The target is a DNA-binding transcriptional regulator of the ArsR family from Micrococcales, and the sequence used may be just one domain of it. The site is mostly helical, with a short loop and a little strand. The binder is a 118-residue nanobody, numbered sequentially along its chain, as is the target. All structures and binding effects here are computed and would need testing by experiment.

Target sequence: MLIIASRVDVMNRLGRAMSDPTRSRILLTLLEAPAHPAELAEALGLTRSNVSNHLACLRDCGIAVAIPEGRQTRYEIADPHLSRALTALVDTTLAVNEDAPCLDPACSVPGCCETGAGA

Starting nanobody: EVQLQASGGGLVQPGGSLRLSCAASGIRIYVFVVSWYRQAPGKQREVVATIDSAGSTNYQDSVEGRFTISRDMAKNTVYLQMNSLKPEDTAVYFCNAESRYRPGREYWGQGTQVTVSS

A model of the two together, with the target as the first chain:
């Protein structure tokens, strides 16, 4: 059963989707054109299993749609507004300080200012 | 099916203008690095102008100031405005879209002839 996500939920789903480097590569490849999992695996040097897991994540978040094509499944970005937004987002320039990797000891928000190392 | 349709060529006198169009289907062309190439008889194909997804442009020295590459996202089309045309601009012009995220993937349009002759 599908429902329309709230605006906050849209933002959170997009953040989760983009937080993984491999899933981000898949998402940007889909931004260029729809694709089958085999095409993505070949283009990105990934296993079919790995690609399928990331595509399931994108689909379950509502970011990509799966369209059956015979024995294959074609994936594409779910909404034209999302395609335009991602295009603008990836063209954004961030001036980053590698000595300040978005960590702030005074930041009390859990998970916000961490390096993400799973030690 | 991906297709790039290049059009807008023709015969024009020196000093004239033409506008080439590269209309795309099957891809979002504005996400690609898009270039116009040209090939004169007996010459190698050479890049003339390039536009990336951010809209940043680059031009061959011989056409800078005379040619302008641009795009229309809604029409999924890239243009080459060619002003102050010279006989040495005579060539077949091709558009090319190079993928940023699928290594080695690129698409070519069929050529459109531009002839500058008095």
């Amino acid at each position: 059963m599908l429902i329309i996500a709230s605006r906050v939920d849209v933002m959170n789903r997009l953040g989760r989707a983009m937080s993984d480097p491999t899933r981000s590569r898949i998402l940007l490849t889909l931004l260029e054109a729809p694709a089958h999992p085999a095409e993505l695996a070949e283009a990105l040097g990934l296993t079919r299993s790995n690609v399928s897991n990331h595509l399931a994540c994108l689909r379950d978040c509502g970011i990509a749609v799966a369209i059956p094509e015979g024995r294959q499944t074609r994936y594409e970005i779910a909404d034209p507004h999302l395609s335009r937004a991602l295009t603008a987002l990836v063209d954004t320039t961030l001036a980053v300080n590698e000595d300040a990797p978005c960590l702030d000891p005074a930041c009390s928000v859990p998970g916000c200012c961490e390096t993400g190392a799973g030690a | 099916e991906v297709q790039l349709q290049a059009s807008g060529g023709g015969l024009v006198q020196p000093g004239g203008s033409l506008r080439l169009s590269c209309a795309a289907s099957g891809i979002r062309i504005y996400v690609f690095v898009v270039s116009w190439y040209r090939q004169a008889p007996g010459k190698q194909r050479e890049v003339v102008a390039t536009i990336d997804s951010a809209g940043s442009t680059n031009y061959q020295d011989s056409v800078e100031g005379r040619f302008t590459i641009s795009r229309d996202m809604a029409k999924n089309t890239v243009y080459l405005q060619m002003n102050s045309l010279k006989p040495e601009d005579t060539a077949v012009y091709f558009c090319n879209a190079e993928s940023r995220y699928r290594p080695g993937r690129e698409y070519w349009g069929q050529g459109t002839q531009v002839t500058v002759s008095s």

The site takes in target residues Leu28 to Pro34, Ala43, Leu44, Ile77 and a helical stretch from Ser83 to Asp91. Two acids, Glu32 and Asp91, lie among nonpolar and small polar side chains. All three of the nanobody's binding loops, CDR1 to CDR3, reach this surface.

The first step changes Arg28 to Phe in CDR1. The arginine hydrogen-bonds to the target's Ser83 and Leu31 backbone, and pairs backbone to backbone with its Glu32. The variant is predicted to bind far more weakly, and no reliable pose emerges. A phenyl ring cannot donate hydrogen bonds, which probably costs the loop an anchor.

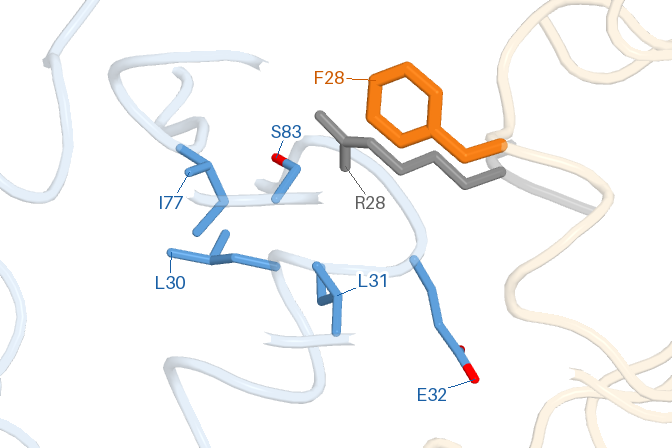
Arg28 to Phe near target Leu31, Glu32 and Ser83, with the old side chain gray, the new one orange and the target's residues blue. Dashes in these pictures mark polar contacts in a single prediction; only those that persist from model to model count as bonds in the text.

Step 2 pairs Ala54 to Ile in CDR2 with Pro103 to Arg in CDR3. The alanine rests against target Asp91, and the proline grazes target Ala43. The calculation strongly disfavors the pair and cannot place the binder with confidence. Either swap could be responsible.

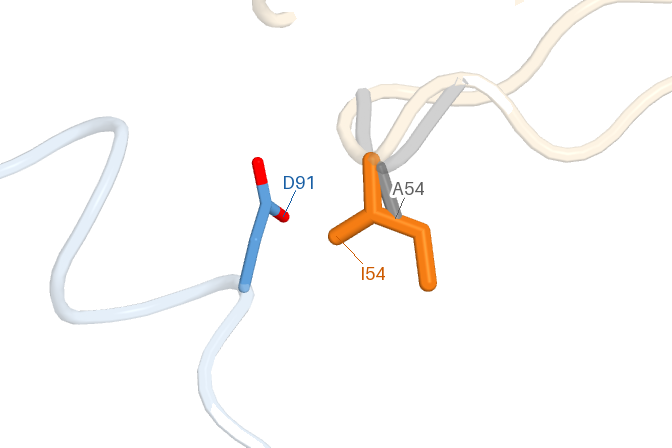
Ala54 to Ile beside target Asp91, with the variant laid onto the earlier design's pose.

Step 3 makes two CDR1 swaps, Gly26 to Met and Arg28 to Gln. The glycine only brushes target Ala33, while the arginine bridges target Leu31, Glu32 and Ser83. Predicted binding is weaker. Methionine stays peripheral, and glutamine keeps the bonds to the target backbone but loses Ser83. Its shorter reach may be the cause, though the swaps are not separated.

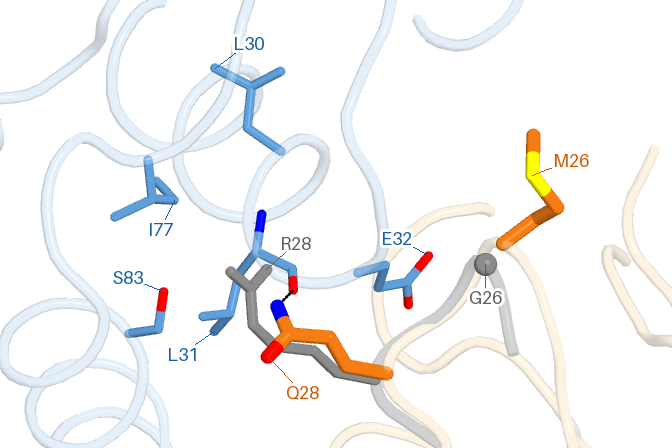
Arg28 to Gln and Gly26 to Met, with target Leu31, Glu32 and Ser83.

Step 4 tries Ala54 to Lys, replacing the methyl group that lies against target Asp91. The calculation is essentially indifferent. Lysine keeps that contact and hydrogen-bonds to the Asp91 backbone, but forms no salt bridge. The position evidently has room for a long, flexible side chain. The starting design remains the best design so far.

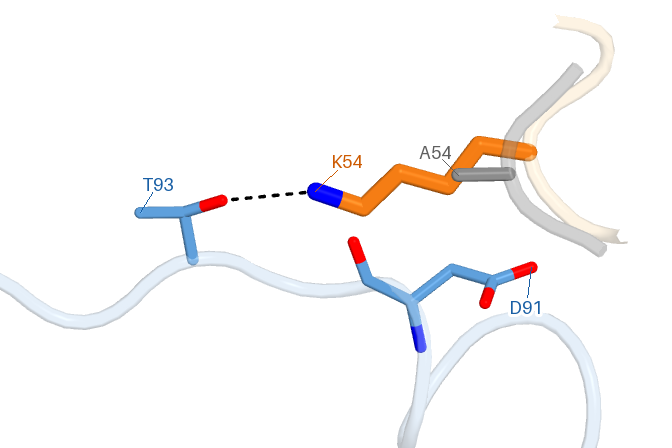
Ala54 to Lys near target Asp91 and Thr93.

In step 5, the swap is Val31 to Asp, at a CDR1 residue nestled against target Leu31 and Glu32. This design is heavily disfavored by the calculation and has no dependable pose. A carboxylate is probably a poor neighbor for both a leucine and another acid.

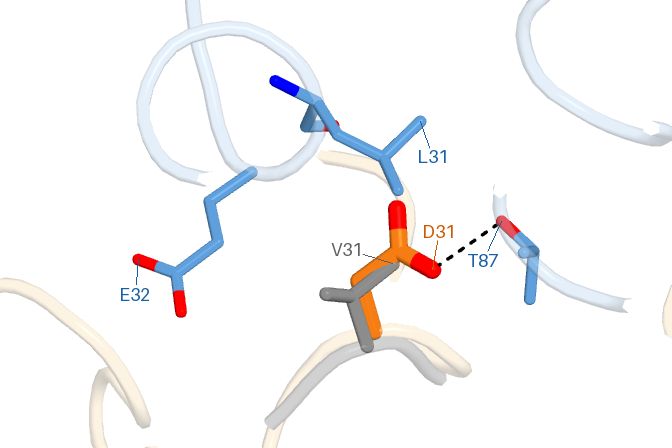
Val31 to Asp with target Leu31, Glu32 and Thr87.

Step 6 changes Tyr101 to Phe in CDR3. The tyrosine lies against target Leu28 and Glu32, and its backbone hydrogen-bonds to Glu32. The variant is predicted to bind more tightly and becomes the best design so far. Phenylalanine packs against both residues and adds target Val90, although the backbone bond drops out of this model. Without the hydroxyl, the ring likely sits more comfortably between nonpolar side chains.

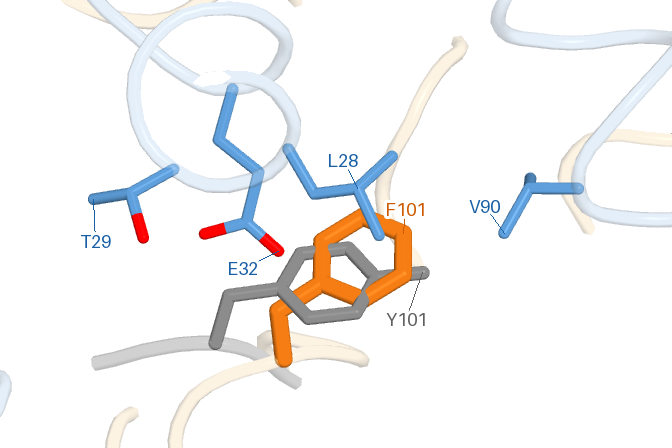
Tyr101 to Phe among target Leu28, Thr29, Glu32 and Val90.

With Phe101 carried forward, step 7 combines Arg28 to Lys and Phe32 to Arg. Arg28 contacts target Leu31, Glu32 and Ser83, and the binder's Phe32 leans on Glu32. Predicted binding falls sharply, leaving no trustworthy pose. Lysine may be unable to reproduce arginine's spread of hydrogen bonds, or the lost ring may matter. Extra positive charge near Glu32 is not enough here.

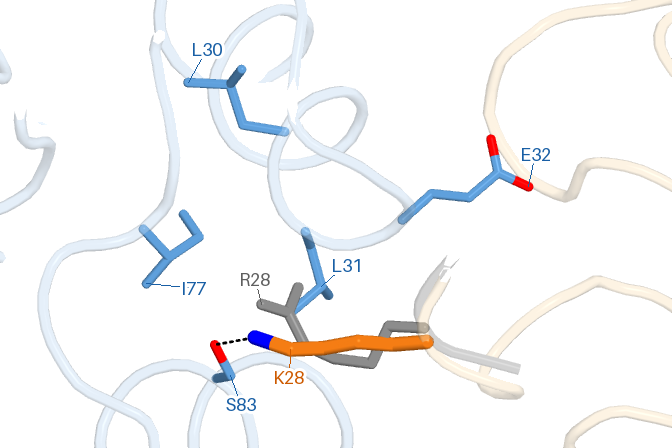
Arg28 to Lys near target Leu31, Glu32 and Ser83.

Step 8 takes Gly26 to Ile, where the glycine skims the target loop at Ala33 and Pro34. The calculation favors it, and this is now the best design so far. Isoleucine touches the same residues and Glu32, all lightly. Such faint contacts hardly explain the gain, though a branched residue might steady CDR1 where glycine leaves it flexible.

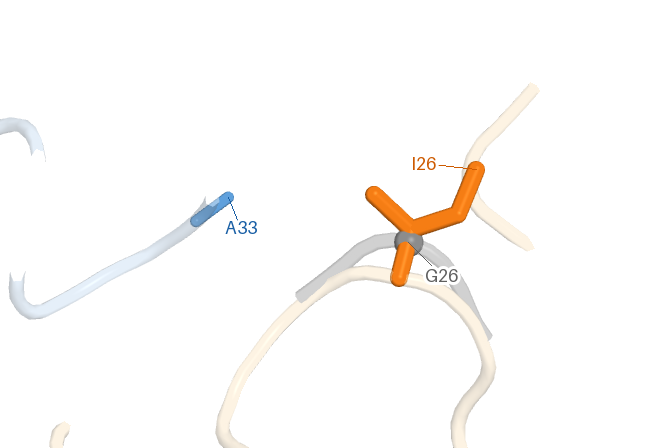
Gly26 to Ile beside target Ala33.

Step 9, on the design with Ile26 and Phe101, changes Val31 to Ala at the contact with target Leu31 and Glu32. Much weaker binding is predicted. Alanine still meets both residues, but the binder's Arg28 loses target Ser83 and its Tyr30 loses target Thr87. Valine's nonpolar bulk seems to hold the surrounding loop in position, which would also fit the aspartate result.

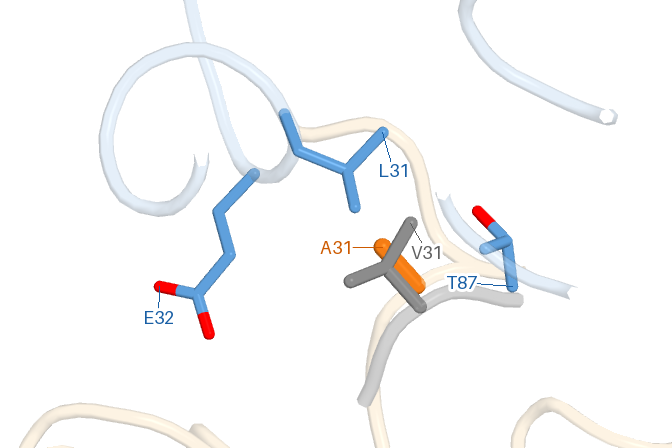
Val31 to Ala with target Leu31, Glu32 and Thr87.

Step 10 swaps Tyr30 to Asn and Phe32 to Val. These CDR1 rings rest on target Thr87 and Glu32, respectively. The result is strongly disfavored by the calculation. Valine still meets Glu32, but asparagine scarcely reaches Thr87. The binder's Arg102 gains contacts with target Thr29 and Ala33, while its Ala54 leaves target Asp91 and its Arg28 packs less against target Ser83. Losing aromatic bulk may shift the binder, but neither swap can be singled out.

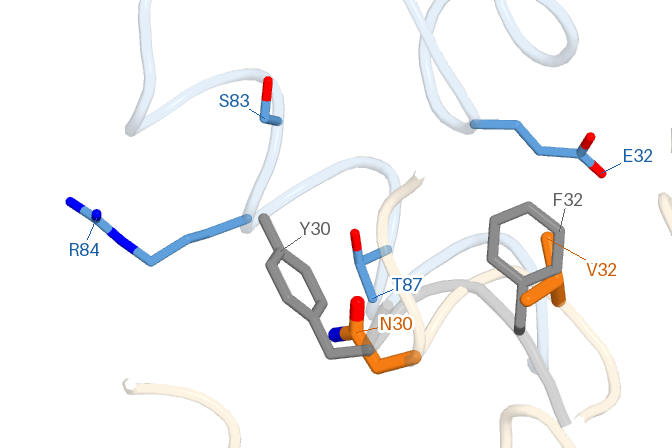
Tyr30 to Asn and Phe32 to Val, with target Glu32, Ser83, Arg84 and Thr87.

Step 11 is Ile27 to Leu, at a CDR1 residue in glancing contact with target Glu32 and Ala33. Predicted binding stays about level, so Ile27 is kept. Leucine is equally peripheral. The binder's Arg28 and Phe101 gain packing on target Leu31, while its Val31 and Ala54 lose contacts, and these shifts may cancel.

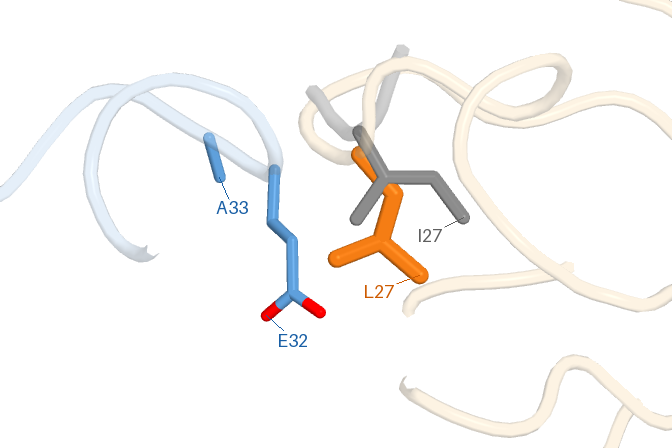
Ile27 to Leu near target Glu32 and Ala33.

Step 12 changes Arg100 to Val in CDR3. The arginine forms a salt bridge with target Asp91, and its backbone bonds to target Glu32. The variant is predicted to bind much more weakly. The backbone bond survives, but the salt bridge is gone, and new packing elsewhere on target Thr29 and Thr87 does not compensate. A long, positive side chain appears important for reaching Asp91.

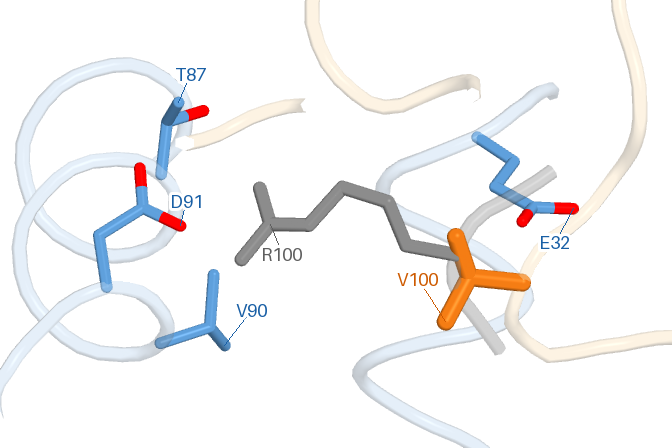
Arg100 to Val with target Glu32, Thr87, Val90 and Asp91.

Step 13 joins Ser56 to Asn in CDR2 with Arg105 to Asp in CDR3. Neither original residue has a lasting contact with the target. The calculation sees little difference, and the pair is not adopted. The new residues also stay clear of the target, which may be why even a charge reversal is tolerated.

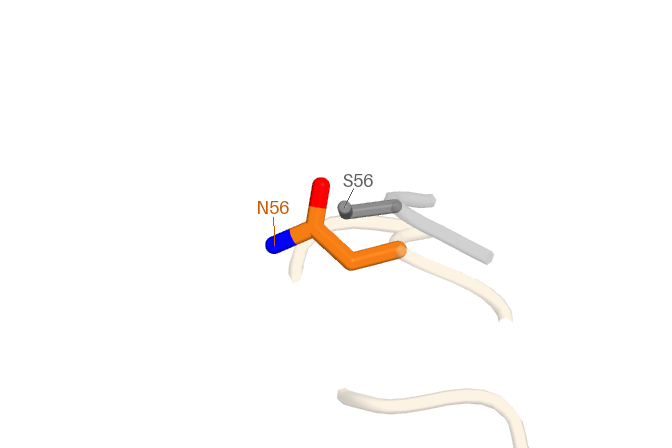
Ser56 to Asn, with no target residue close enough to be drawn.

Step 14 alters CDR3 with Ser99 to Arg and Phe101 to Asn. The serine hydrogen-bonds to target Glu32, and the ring contacts target Leu28, Glu32 and Val90. Binding is predicted to be far weaker, with no convincing placement of the binder. Arginine could crowd the loop, or asparagine could leave the nonpolar patch uncovered.

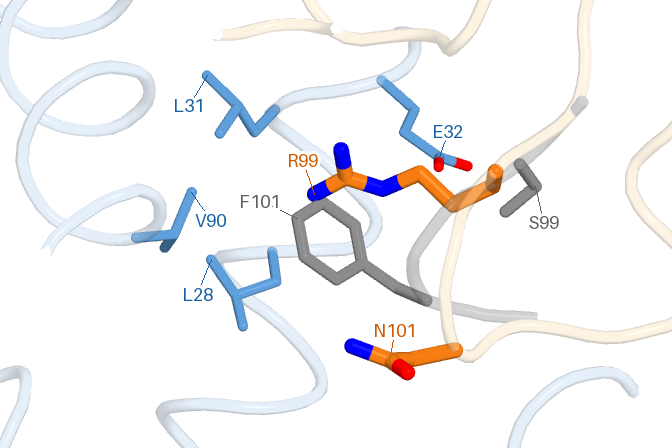
Phe101 to Asn and Ser99 to Arg, laid onto the earlier design's pose, with target Leu28, Leu31, Glu32 and Val90.

Step 15 couples Ile26 to Ala with Arg100 to Tyr. The isoleucine brushes target Glu32 to Pro34, and the arginine holds target Asp91 and Glu32. The calculation disfavors this by a wide margin. Alanine no longer reaches Glu32, and tyrosine keeps only the backbone bond to it. As with valine at position 100, the missing salt bridge is a likely cause, though trimming Ile26 may contribute.

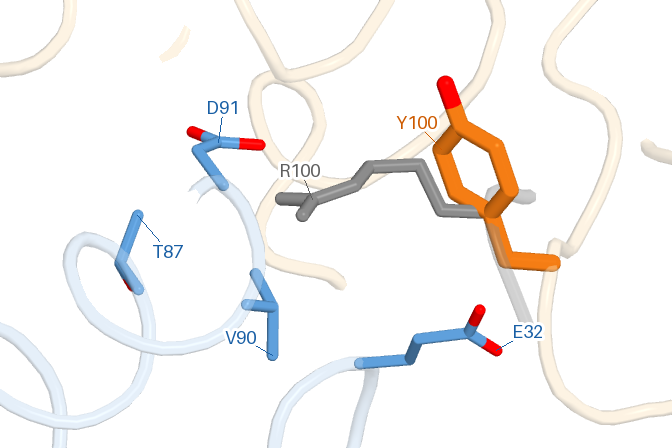
Arg100 to Tyr with target Glu32, Thr87, Val90 and Asp91.

Step 16 tests Phe101 to Met against the patch formed by target Leu28, Glu32 and Val90. This variant is predicted to bind more weakly. Methionine touches all three and makes a backbone bond to Glu32, while the binder's Val31 loses its contact with that glutamate. A flat, rigid ring probably fills the space better than a flexible chain.

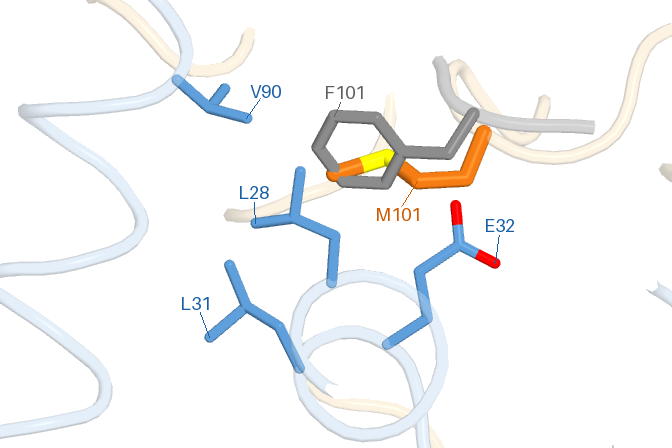
Phe101 to Met among target Leu28, Leu31, Glu32 and Val90.

Step 17 introduces Arg28 to Tyr and Ala54 to Leu. In the best design so far, the arginine bonds to target Ser83 and the backbone from Leu30 to Glu32, and the alanine's backbone bonds to target Asp91. The pair is strongly disfavored by the calculation. Tyrosine lies along target Leu31 to Pro34 but keeps only the backbone pairing with Glu32. Leucine touches Asp91 without the hydrogen bond, and the binder's Tyr30 loses target Thr87. Added packing seems a poor substitute for the polar contacts, though both swaps may share the cost.

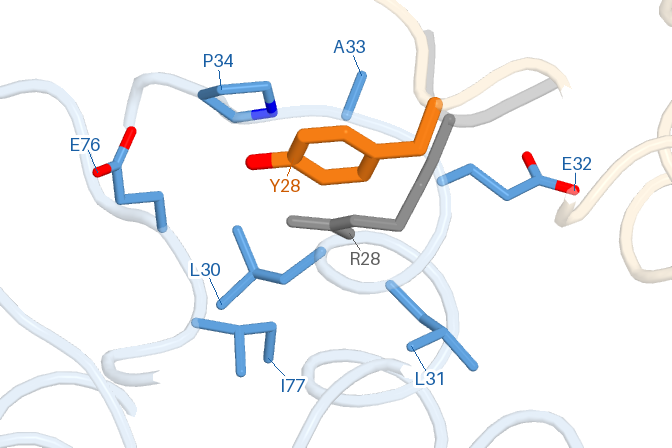
Arg28 to Tyr with target Leu30 to Pro34, Glu76 and Ile77.

Step 18 brings together Ser56 to Asn and Ser99 to Gly. Ser56 sits off the target, while Ser99 hydrogen-bonds to target Glu32. Tighter binding is predicted, and both swaps are kept. Asn56 makes no steady contact and Gly99 only grazes Glu32, but the binder's Arg105 now forms a salt bridge with that glutamate. Removing the serine side chain may make room for the arginine. Asn56 also appeared in the neutral pair of step 13, which points toward Gly99, but neither swap is tested alone.

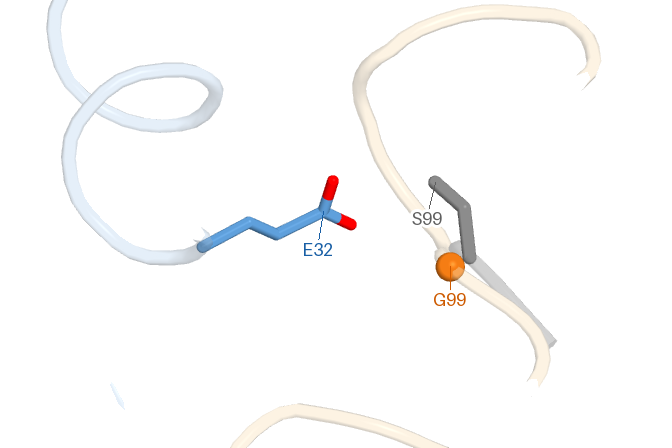
Ser99 to Gly beside target Glu32.

This is the best design overall, carrying Gly26 to Ile, Ser56 to Asn, Ser99 to Gly and Tyr101 to Phe. It is predicted to bind much more tightly than the starting nanobody, and its modelled interface has moderate confidence.

Final nanobody: EVQLQASGGGLVQPGGSLRLSCAASIIRIYVFVVSWYRQAPGKQREVVATIDSAGNTNYQDSVEGRFTISRDMAKNTVYLQMNSLKPEDTAVYFCNAEGRFRPGREYWGQGTQVTVSS

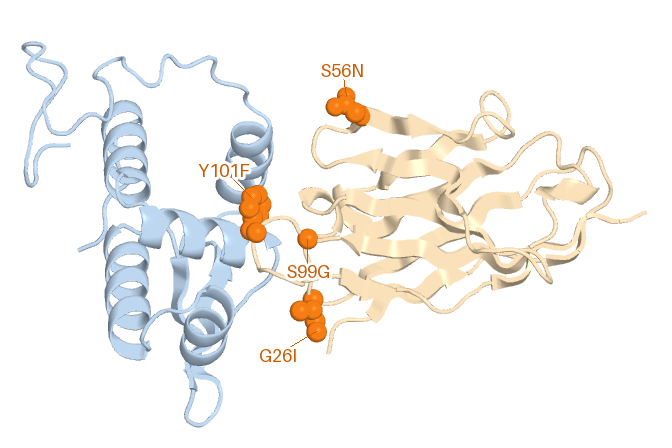
The whole final complex, with the target pale blue, the binder pale orange and the side chains that differ from the start as orange spheres.

For this target, the predictions favor arginines at three binder positions: Arg28 for target Ser83 and the Leu31 backbone, Arg100 for target Asp91 and, once Gly99 and Asn56 are present, Arg105 for target Glu32. That glutamate is the hub of the site, held by both CDR1 and CDR3. Binder position 101 does best with phenylalanine against target Leu28 and Val90, ahead of tyrosine or methionine. Position 31 needs valine's nonpolar bulk against target Leu31, and isoleucine is preferred to glycine at position 26. The binder's Tyr30 and Phe32 are worth retaining, although the evidence comes only from paired swaps. There is some latitude at positions 27 and 54, which accept leucine and lysine, respectively.

The calculations argue against replacing Arg28 or Arg100, shrinking Val31 or making it acidic, and adding positive charge simply because the site has acids. The charges they favor are those placed to reach a specific partner.